Substitutions in a minibinder against a Streptomyces MarR family transcriptional regulator

Target, the MarR family regulator: MDFTLTPGEEAVVRHLAALLRAGTPPTDNDLADELGEEVRPLLQSLLEKGWLVVDDTRTLTLSVIARAAVSDGTDTEGPRP

Starting binder, 68 residues: SEMAEAILEWLRRQGDDDVVEEILAAARRGGSKRDFRRILRKFERRHPEQPLVVKGLAFALWAYLVLQ

Predicted complex (target, then binder):
């Protein structure tokens, strides 16, 4: 299993994490409406890489690995060069 | 355990066996968060372009080793 993320994939994970913290779990269609149709292959890749989970209502959530990656209270920090 | 094995295999392919050993040793000593954060920062410095991957894999592996 390949866990490596492209910059686009990383941005999607971080964006989804922010939506989930805000209490608004999106569907794939919600993300495509917001970010453009090019997000759909990124979502499929993230699901295959084990970073995302989809339930039977089409709602996207973070897997264990993704939740661990964004936990620990550093997502509100500015970018690190 | 399948996830733990996949994580270990990936880390070894990256050439990070020494960091893996440090995580395992720290977990055997009782797994202080300070030890883990020191090891994680070393790991993050080696892979500055993959900070999310490094953090996610290291924390998930730690959870499997410490919280089981």
């Amino acid at each position: 299993m390949d866990f490596t993320l492209t910059p686009g994939e990383e941005a999607v994970v971080r964006h989804l994490a922010a939506l989930l913290r805000a209490g608004t779990p999106p569907t794939d269609n919600d993300l495509a409406d917001e970010l453009g149709e090019e997000v759909r292959p990124l979502l499929q890749s993230l699901l295959e890489k084990g970073w995302l989970v989809v339930d039977d209502t089409r709602t996207l959530t973070l897997s264990v690995i993704a939740r661990a990656a964004v936990s620990d209270g550093t997502d509100t920090e500015g970018p690190r060069p | 355990s399948e996830m733990a094995e996949a994580i270990l295999e990936w880390l070894r392919r990256q050439g990070d066996d020494d960091v893996v050993e440090e995580i395992l040793a720290a977990a055997r000593r009782g797994g202080s968060k300070r030890d883990f954060r020191r090891i994680l920062r070393k790991f993050e410095r080696r892979h500055p372009e993959q900070p999310l991957v490094v953090k996610g894999l290291a924390f998930a592996l730690w959870a499997y080793l410490v919280l089981q």

All structures and binding outcomes were computational predictions, and none was tested by experiment.

Mutant 1. A60->E replaced a binder helix 4 alanine that grazed target I65 and A68. Predicted binding was reduced relative to the starting design, which remained the reference. No reliable pose emerged, but a carboxylate probably suited this nonpolar patch poorly.

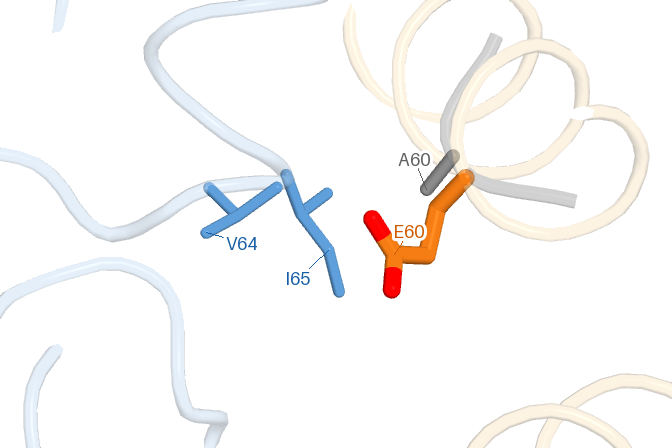
A60->E near target V64 and I65, with the old side chain gray, the new one orange and target residues blue. Dashes in these pictures mark polar contacts in a single prediction; the text counts only contacts that most of the models share.

Mutant 2. W10->F altered a helix 1 residue that rested on target F3. As modelled, the mutant was inferior to the reference. Its placement was uncertain, so contacts could not explain the loss; the smaller ring may have covered F3 less well in this background.

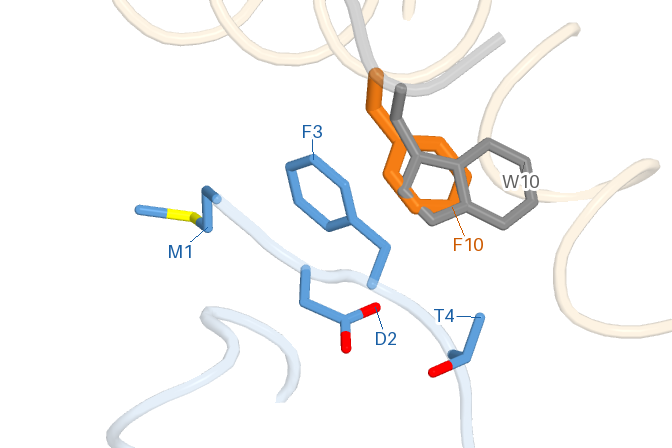
W10->F near target M1, D2, F3 and T4.

Mutant 3. R37->K/Q50->F/L52->I/K55->L spanned helix 3, a loop and helix 4. Binder R37 had skimmed target D72, and binder L52 had lain against target L5, E10, V13, R14, W51 and A69. Binder Q50 had hydrogen-bonded to the target backbone at L5, as had binder K55 at A69 and S71. The mutant was predicted to bind far less tightly, with no dependable pose. Losing both hydrogen-bonding side chains was a plausible cause, although no substitution was isolated.

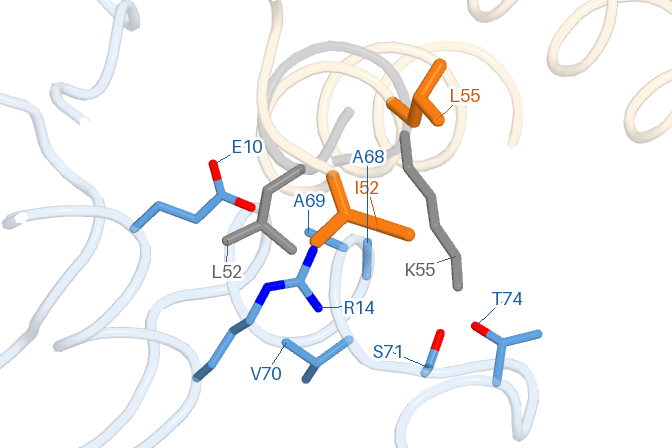
L52->I/K55->L overlaid on the reference pose, near target E10, R14, A69 and S71.

Mutant 4. P51->H replaced a proline at the start of helix 4 that lightly touched target E10 and R14. With histidine introduced, binding was expected to improve, and this mutant became the reference. H51 made no lasting target contact. Binder W10 gained target T4 and binder F59 gained target V64, while binder L52 lost target L5, V13 and W51. The benefit thus seemed indirect, perhaps through a shift in how the helix sat.

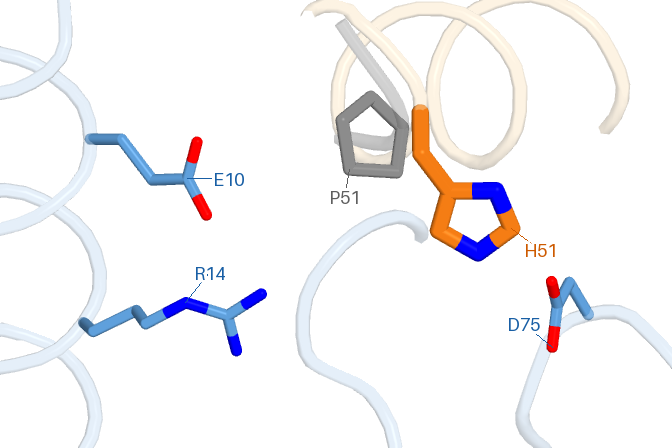
P51->H near target E10, R14 and D75.

Mutant 5. R13->L/K55->V/G56->N/A60->L changed helices 1 and 4. Binder K55 had hydrogen-bonded to the target A69 backbone. The other contacts were marginal: binder R13 with target M1, G56 with target I65, A68 and A69, and A60 with target I65. Computed binding was greatly reduced, and the pose was unresolved. The lost hydrogen bond and crowding at two small positions could both have contributed.

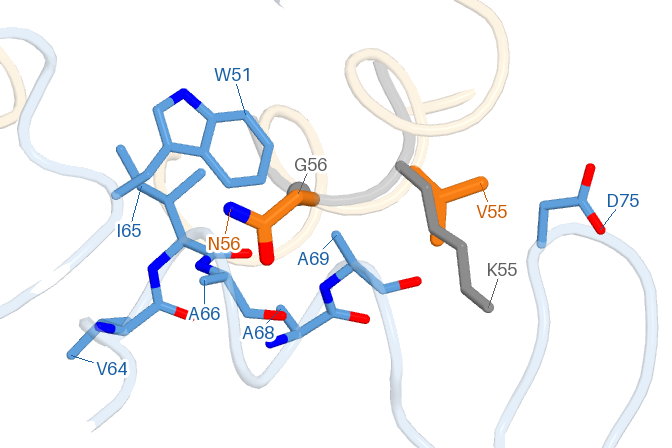
K55->V/G56->N overlaid on the reference pose, near target I65, A68 and A69.

Mutant 6. V53->L enlarged a helix 4 residue nestled among target F3, T4, L5 and W51. The prediction made this binder far inferior to the reference, with no trustworthy placement. Since both side chains were hydrophobic, the site probably required the compact shape of valine.

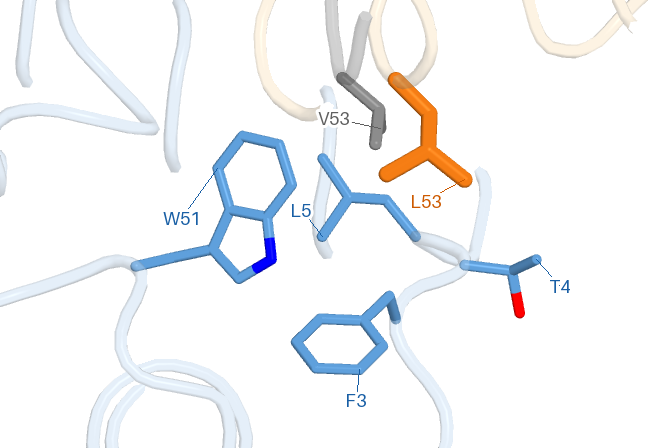
V53->L near target F3, T4, L5 and W51.

Mutant 7. G56->E added a side chain where helix 4 passed close to target I65, A68 and A69. The binder appeared in the model to bind much less tightly and lacked a clear pose. Glutamate likely brought bulk and charge into a narrow, nonpolar gap.

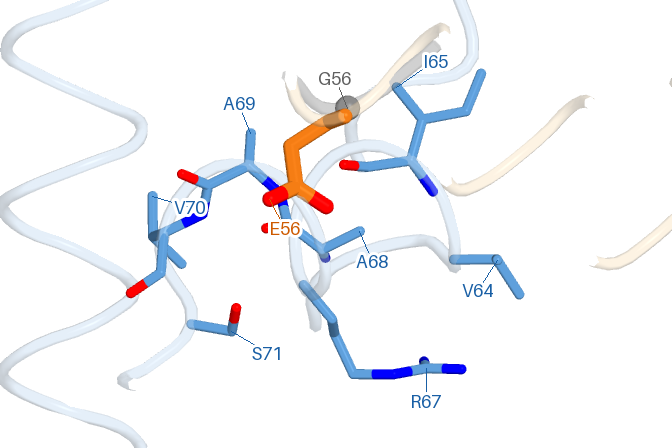
G56->E overlaid on the reference pose, near target I65, A68 and A69.

Mutant 8. Q50->R changed the loop residue that leaned on target T4 and hydrogen-bonded to the target L5 backbone. With arginine there, binding was predicted to weaken sharply. New contacts could not be assigned, but the longer, charged side chain may have been unable to reproduce the bond geometry of the amide.

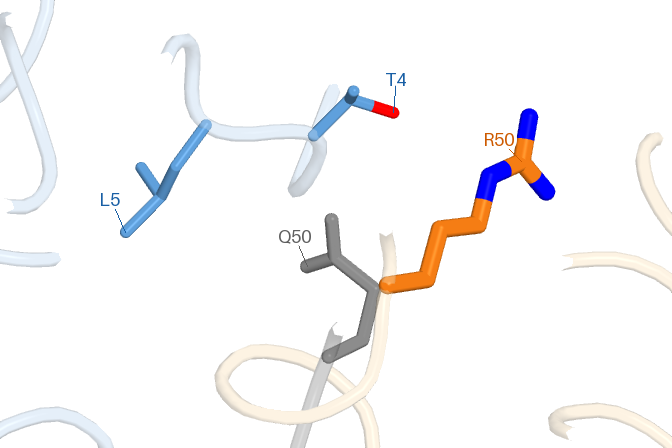
Q50->R near target T4 and L5.

Mutant 9. K55->W replaced the helix 4 lysine that lay against target A69 and bonded to its backbone. Predicted binding fell steeply, leaving no reliable pose. A rigid indole probably could not reach the backbone as the flexible lysine had.

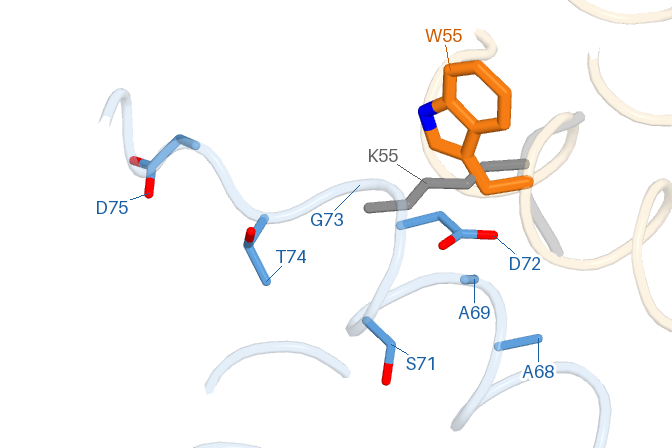
K55->W near target A68, A69, S71 and D72.

Mutant 10. K55->H placed a smaller ring at the same contact with target A69. The computed result was far inferior to the reference, and the placement was unsettled. Histidine can donate hydrogen bonds, so the reach or positive charge of lysine presumably mattered too.

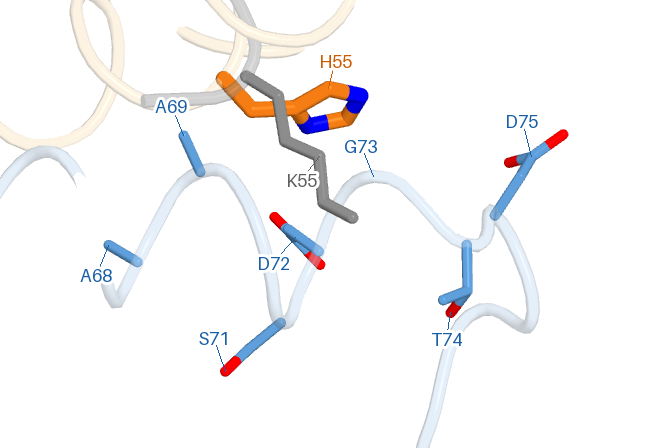
K55->H near target A68, A69, S71 and D72.

Mutant 11. I7->F/W10->F/L52->V/K55->Y altered helices 1 and 4. Binder I7 and W10 had covered target F3, with W10 also reaching target T4. Binder L52 had met target E10, R14, A69 and V70, and binder K55 had held target A69. The mutant was modelled as binding far less tightly, without a defined pose. This agreed with the other K55 replacements, although the effects could not be separated.

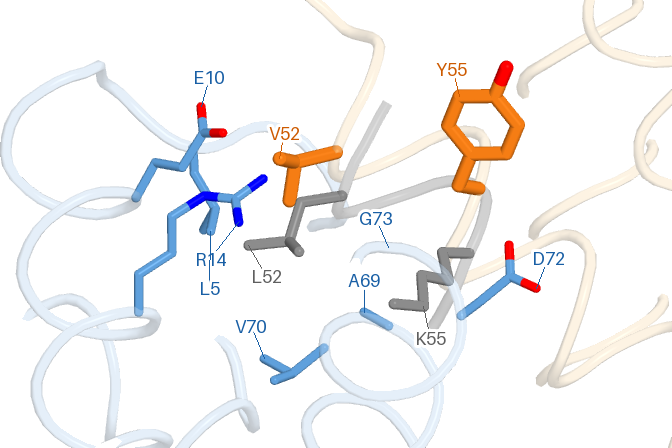
L52->V/K55->Y near target E10, R14, A69 and V70.

Mutant 12. I7->Y/K55->L/A60->I replaced binder residues that, respectively, rested on target F3, bonded to target A69 and grazed target I65. Once these were introduced, binding was expected to weaken greatly. The pose was indeterminate. Leucine could not supply the lysine hydrogen bond, and the two larger side chains may have added crowding.

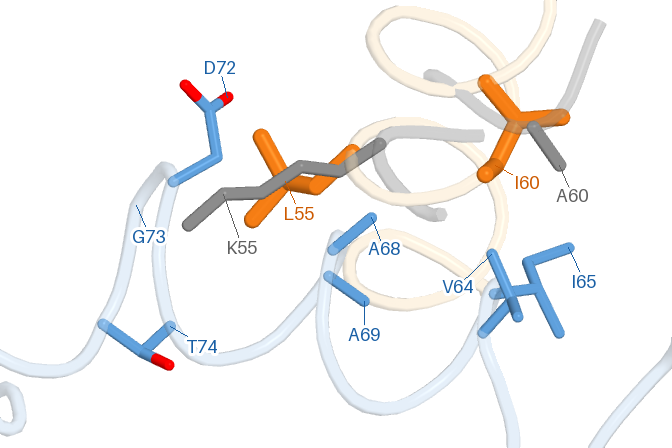
K55->L/A60->I near target V64, I65, A68 and A69.

Mutant 13. W10->F/L52->F/F59->Y involved three hydrophobic contacts. Binder W10 had touched target F3 and T4, L52 target E10, R14, A69 and V70, and F59 target V64 and A68. Predicted binding improved, and this mutant became the reference. Binder F52 kept the leucine's partners and added target L5, V13 and W51. Binder F10 lay on target D2, F3 and T4, and binder A6 now met target F3. Binder Y59 retained target A68 and hydrogen-bonded to the target R80 backbone. Fuller packing around F52 was a plausible but unisolated cause. W10->F, unfavorable alone in the starting design, was either outweighed or better suited to this background.

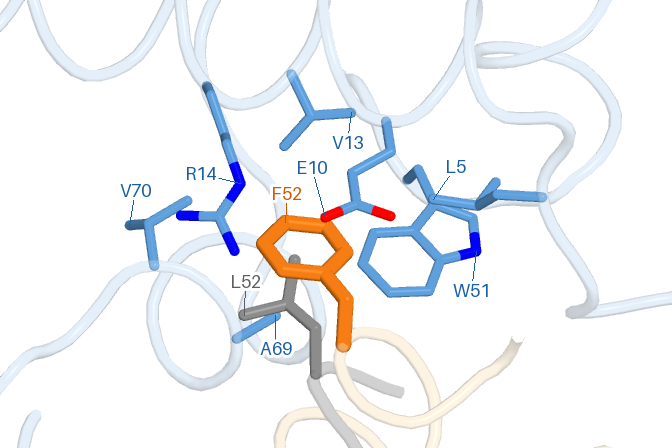
L52->F among target L5, E10, V13, R14, W51, A69 and V70.

Mutant 14. R13->L/F52->W/K55->V/W62->I changed the binder ring beside target V13 and W51, along with three other residues. Binder R13 had bonded to the target backbone at M1, and binder K55 at A69 and S71, while binder W62 had brushed target G78. The mutant was predicted to be far inferior to the reference and could not be placed reliably. Tryptophan may have overfilled the pocket, and both hydrogen-bonding side chains were gone.

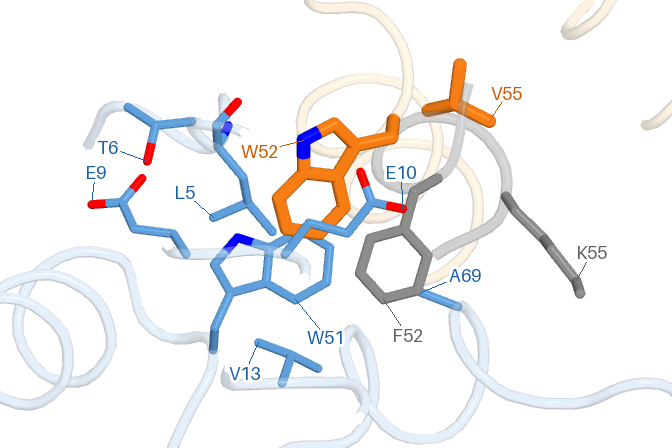
F52->W/K55->V overlaid on the reference pose, near target L5, V13, W51 and A69.

Mutant 15. F10->L/R13->K/K33->H/F52->S spanned three helices. Binder F10 had covered target D2 to T4, R13 had bonded to target M1, and F52 had filled the pocket by target W51. Binder K33, in helix 3, had bonded to the target T74 backbone and touched target D75 and T76. In the model, the binder appeared to bind much less tightly, with no settled pose. Removing two aromatic rings likely cost packing, though the other substitutions may have contributed.

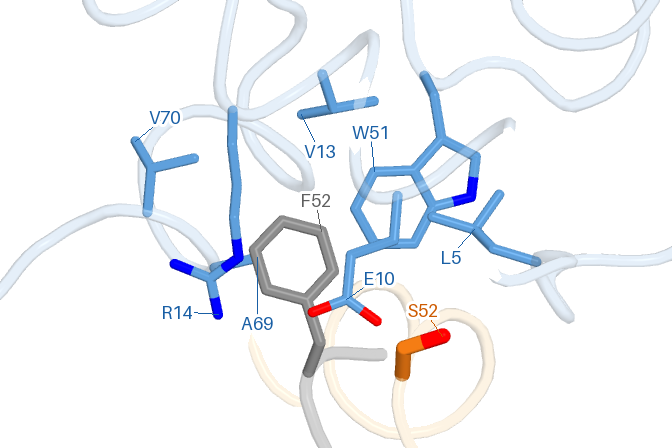
F52->S overlaid on the reference pose, near target L5, V13, W51 and V70.

Mutant 16. V54->A trimmed a helix 4 residue with no persistent target contact. With alanine in place, binding was expected to improve, and the mutant became the reference. A54 also stayed off the target, but binder I7 and A60 both gained packing against target I65. The smaller residue may have let the helices settle closer to that patch.

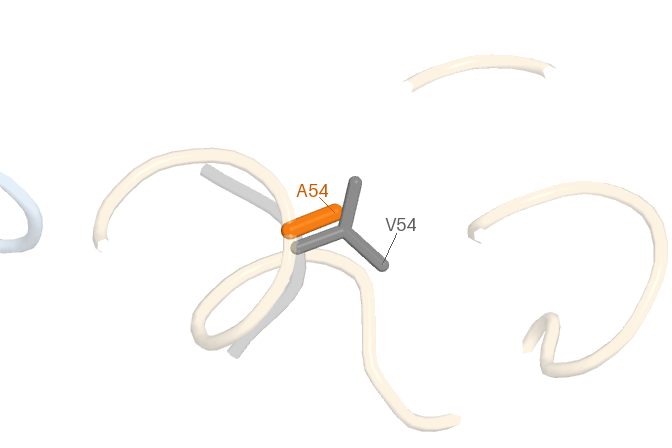
V54->A, with no target residue close enough to be drawn.

Mutant 17. D16->E/L40->M/F43->Y/H51->A changed one loop position, two in helix 3 and one in helix 4, none in steady contact with the target. Computed binding improved, and all four substitutions were retained. Only Y43 reached the target, grazing T4, so the contacts did not explain the gain.

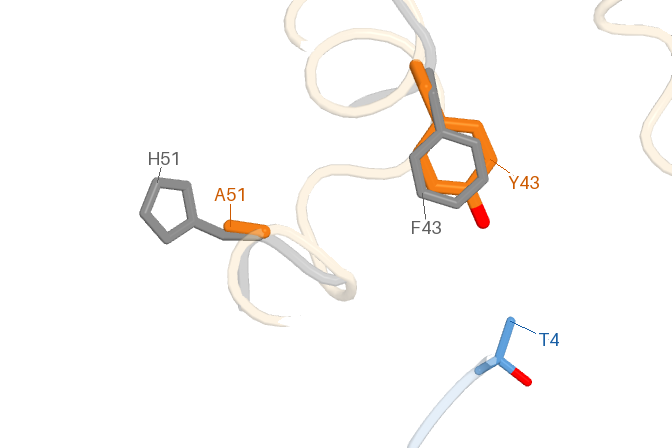
H51->A/F43->Y, shown with target T4.

Mutant 17 was the best design overall, with a confidently modelled interface and far better predicted binding than the start. It carried W10->F/D16->E/L40->M/F43->Y/P51->A/L52->F/V54->A/F59->Y.

Final binder: SEMAEAILEFLRRQGEDDVVEEILAAARRGGSKRDFRRIMRKYERRHPEQAFVAKGLAYALWAYLVLQ

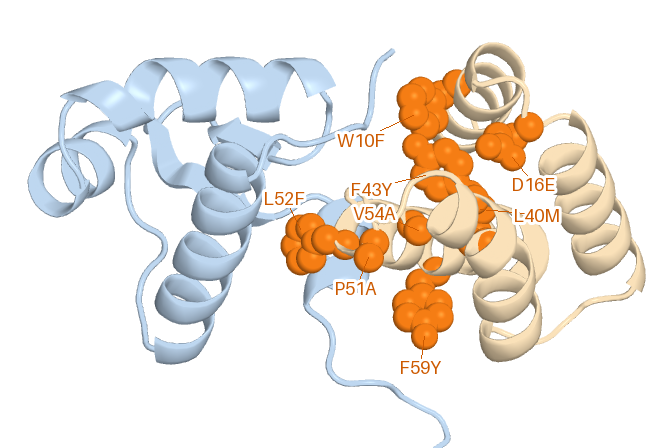
The final complex, with the target pale blue, the binder pale orange and side chains differing from the start as orange spheres.

Overall, the predictions favored a hydrophobic face on binder helices 1 and 4. Binder M3, A6, I7, F10 and L57 gathered around target F3, with M3, I7 and L57 also covering target I65. The best designs placed phenylalanine at binder position 52, in the pocket lined by target L5, V13, W51 and V70, beside a compact valine at 53. Binder Y59 and Y64 added aromatic packing on target A68 and V64, respectively. Hydrogen bonds to the target backbone were best served by glutamine at binder position 50 and lysine at 55. Small residues were favored at 56 and 60, facing the target helix, and alanine at 54 helped indirectly.

The predictions disfavored glutamate at binder positions 56 and 60, leucine at 53, arginine at 50 and proline at 51. Every mutant that replaced K55, whether alone or in combination, was predicted to bind far more weakly.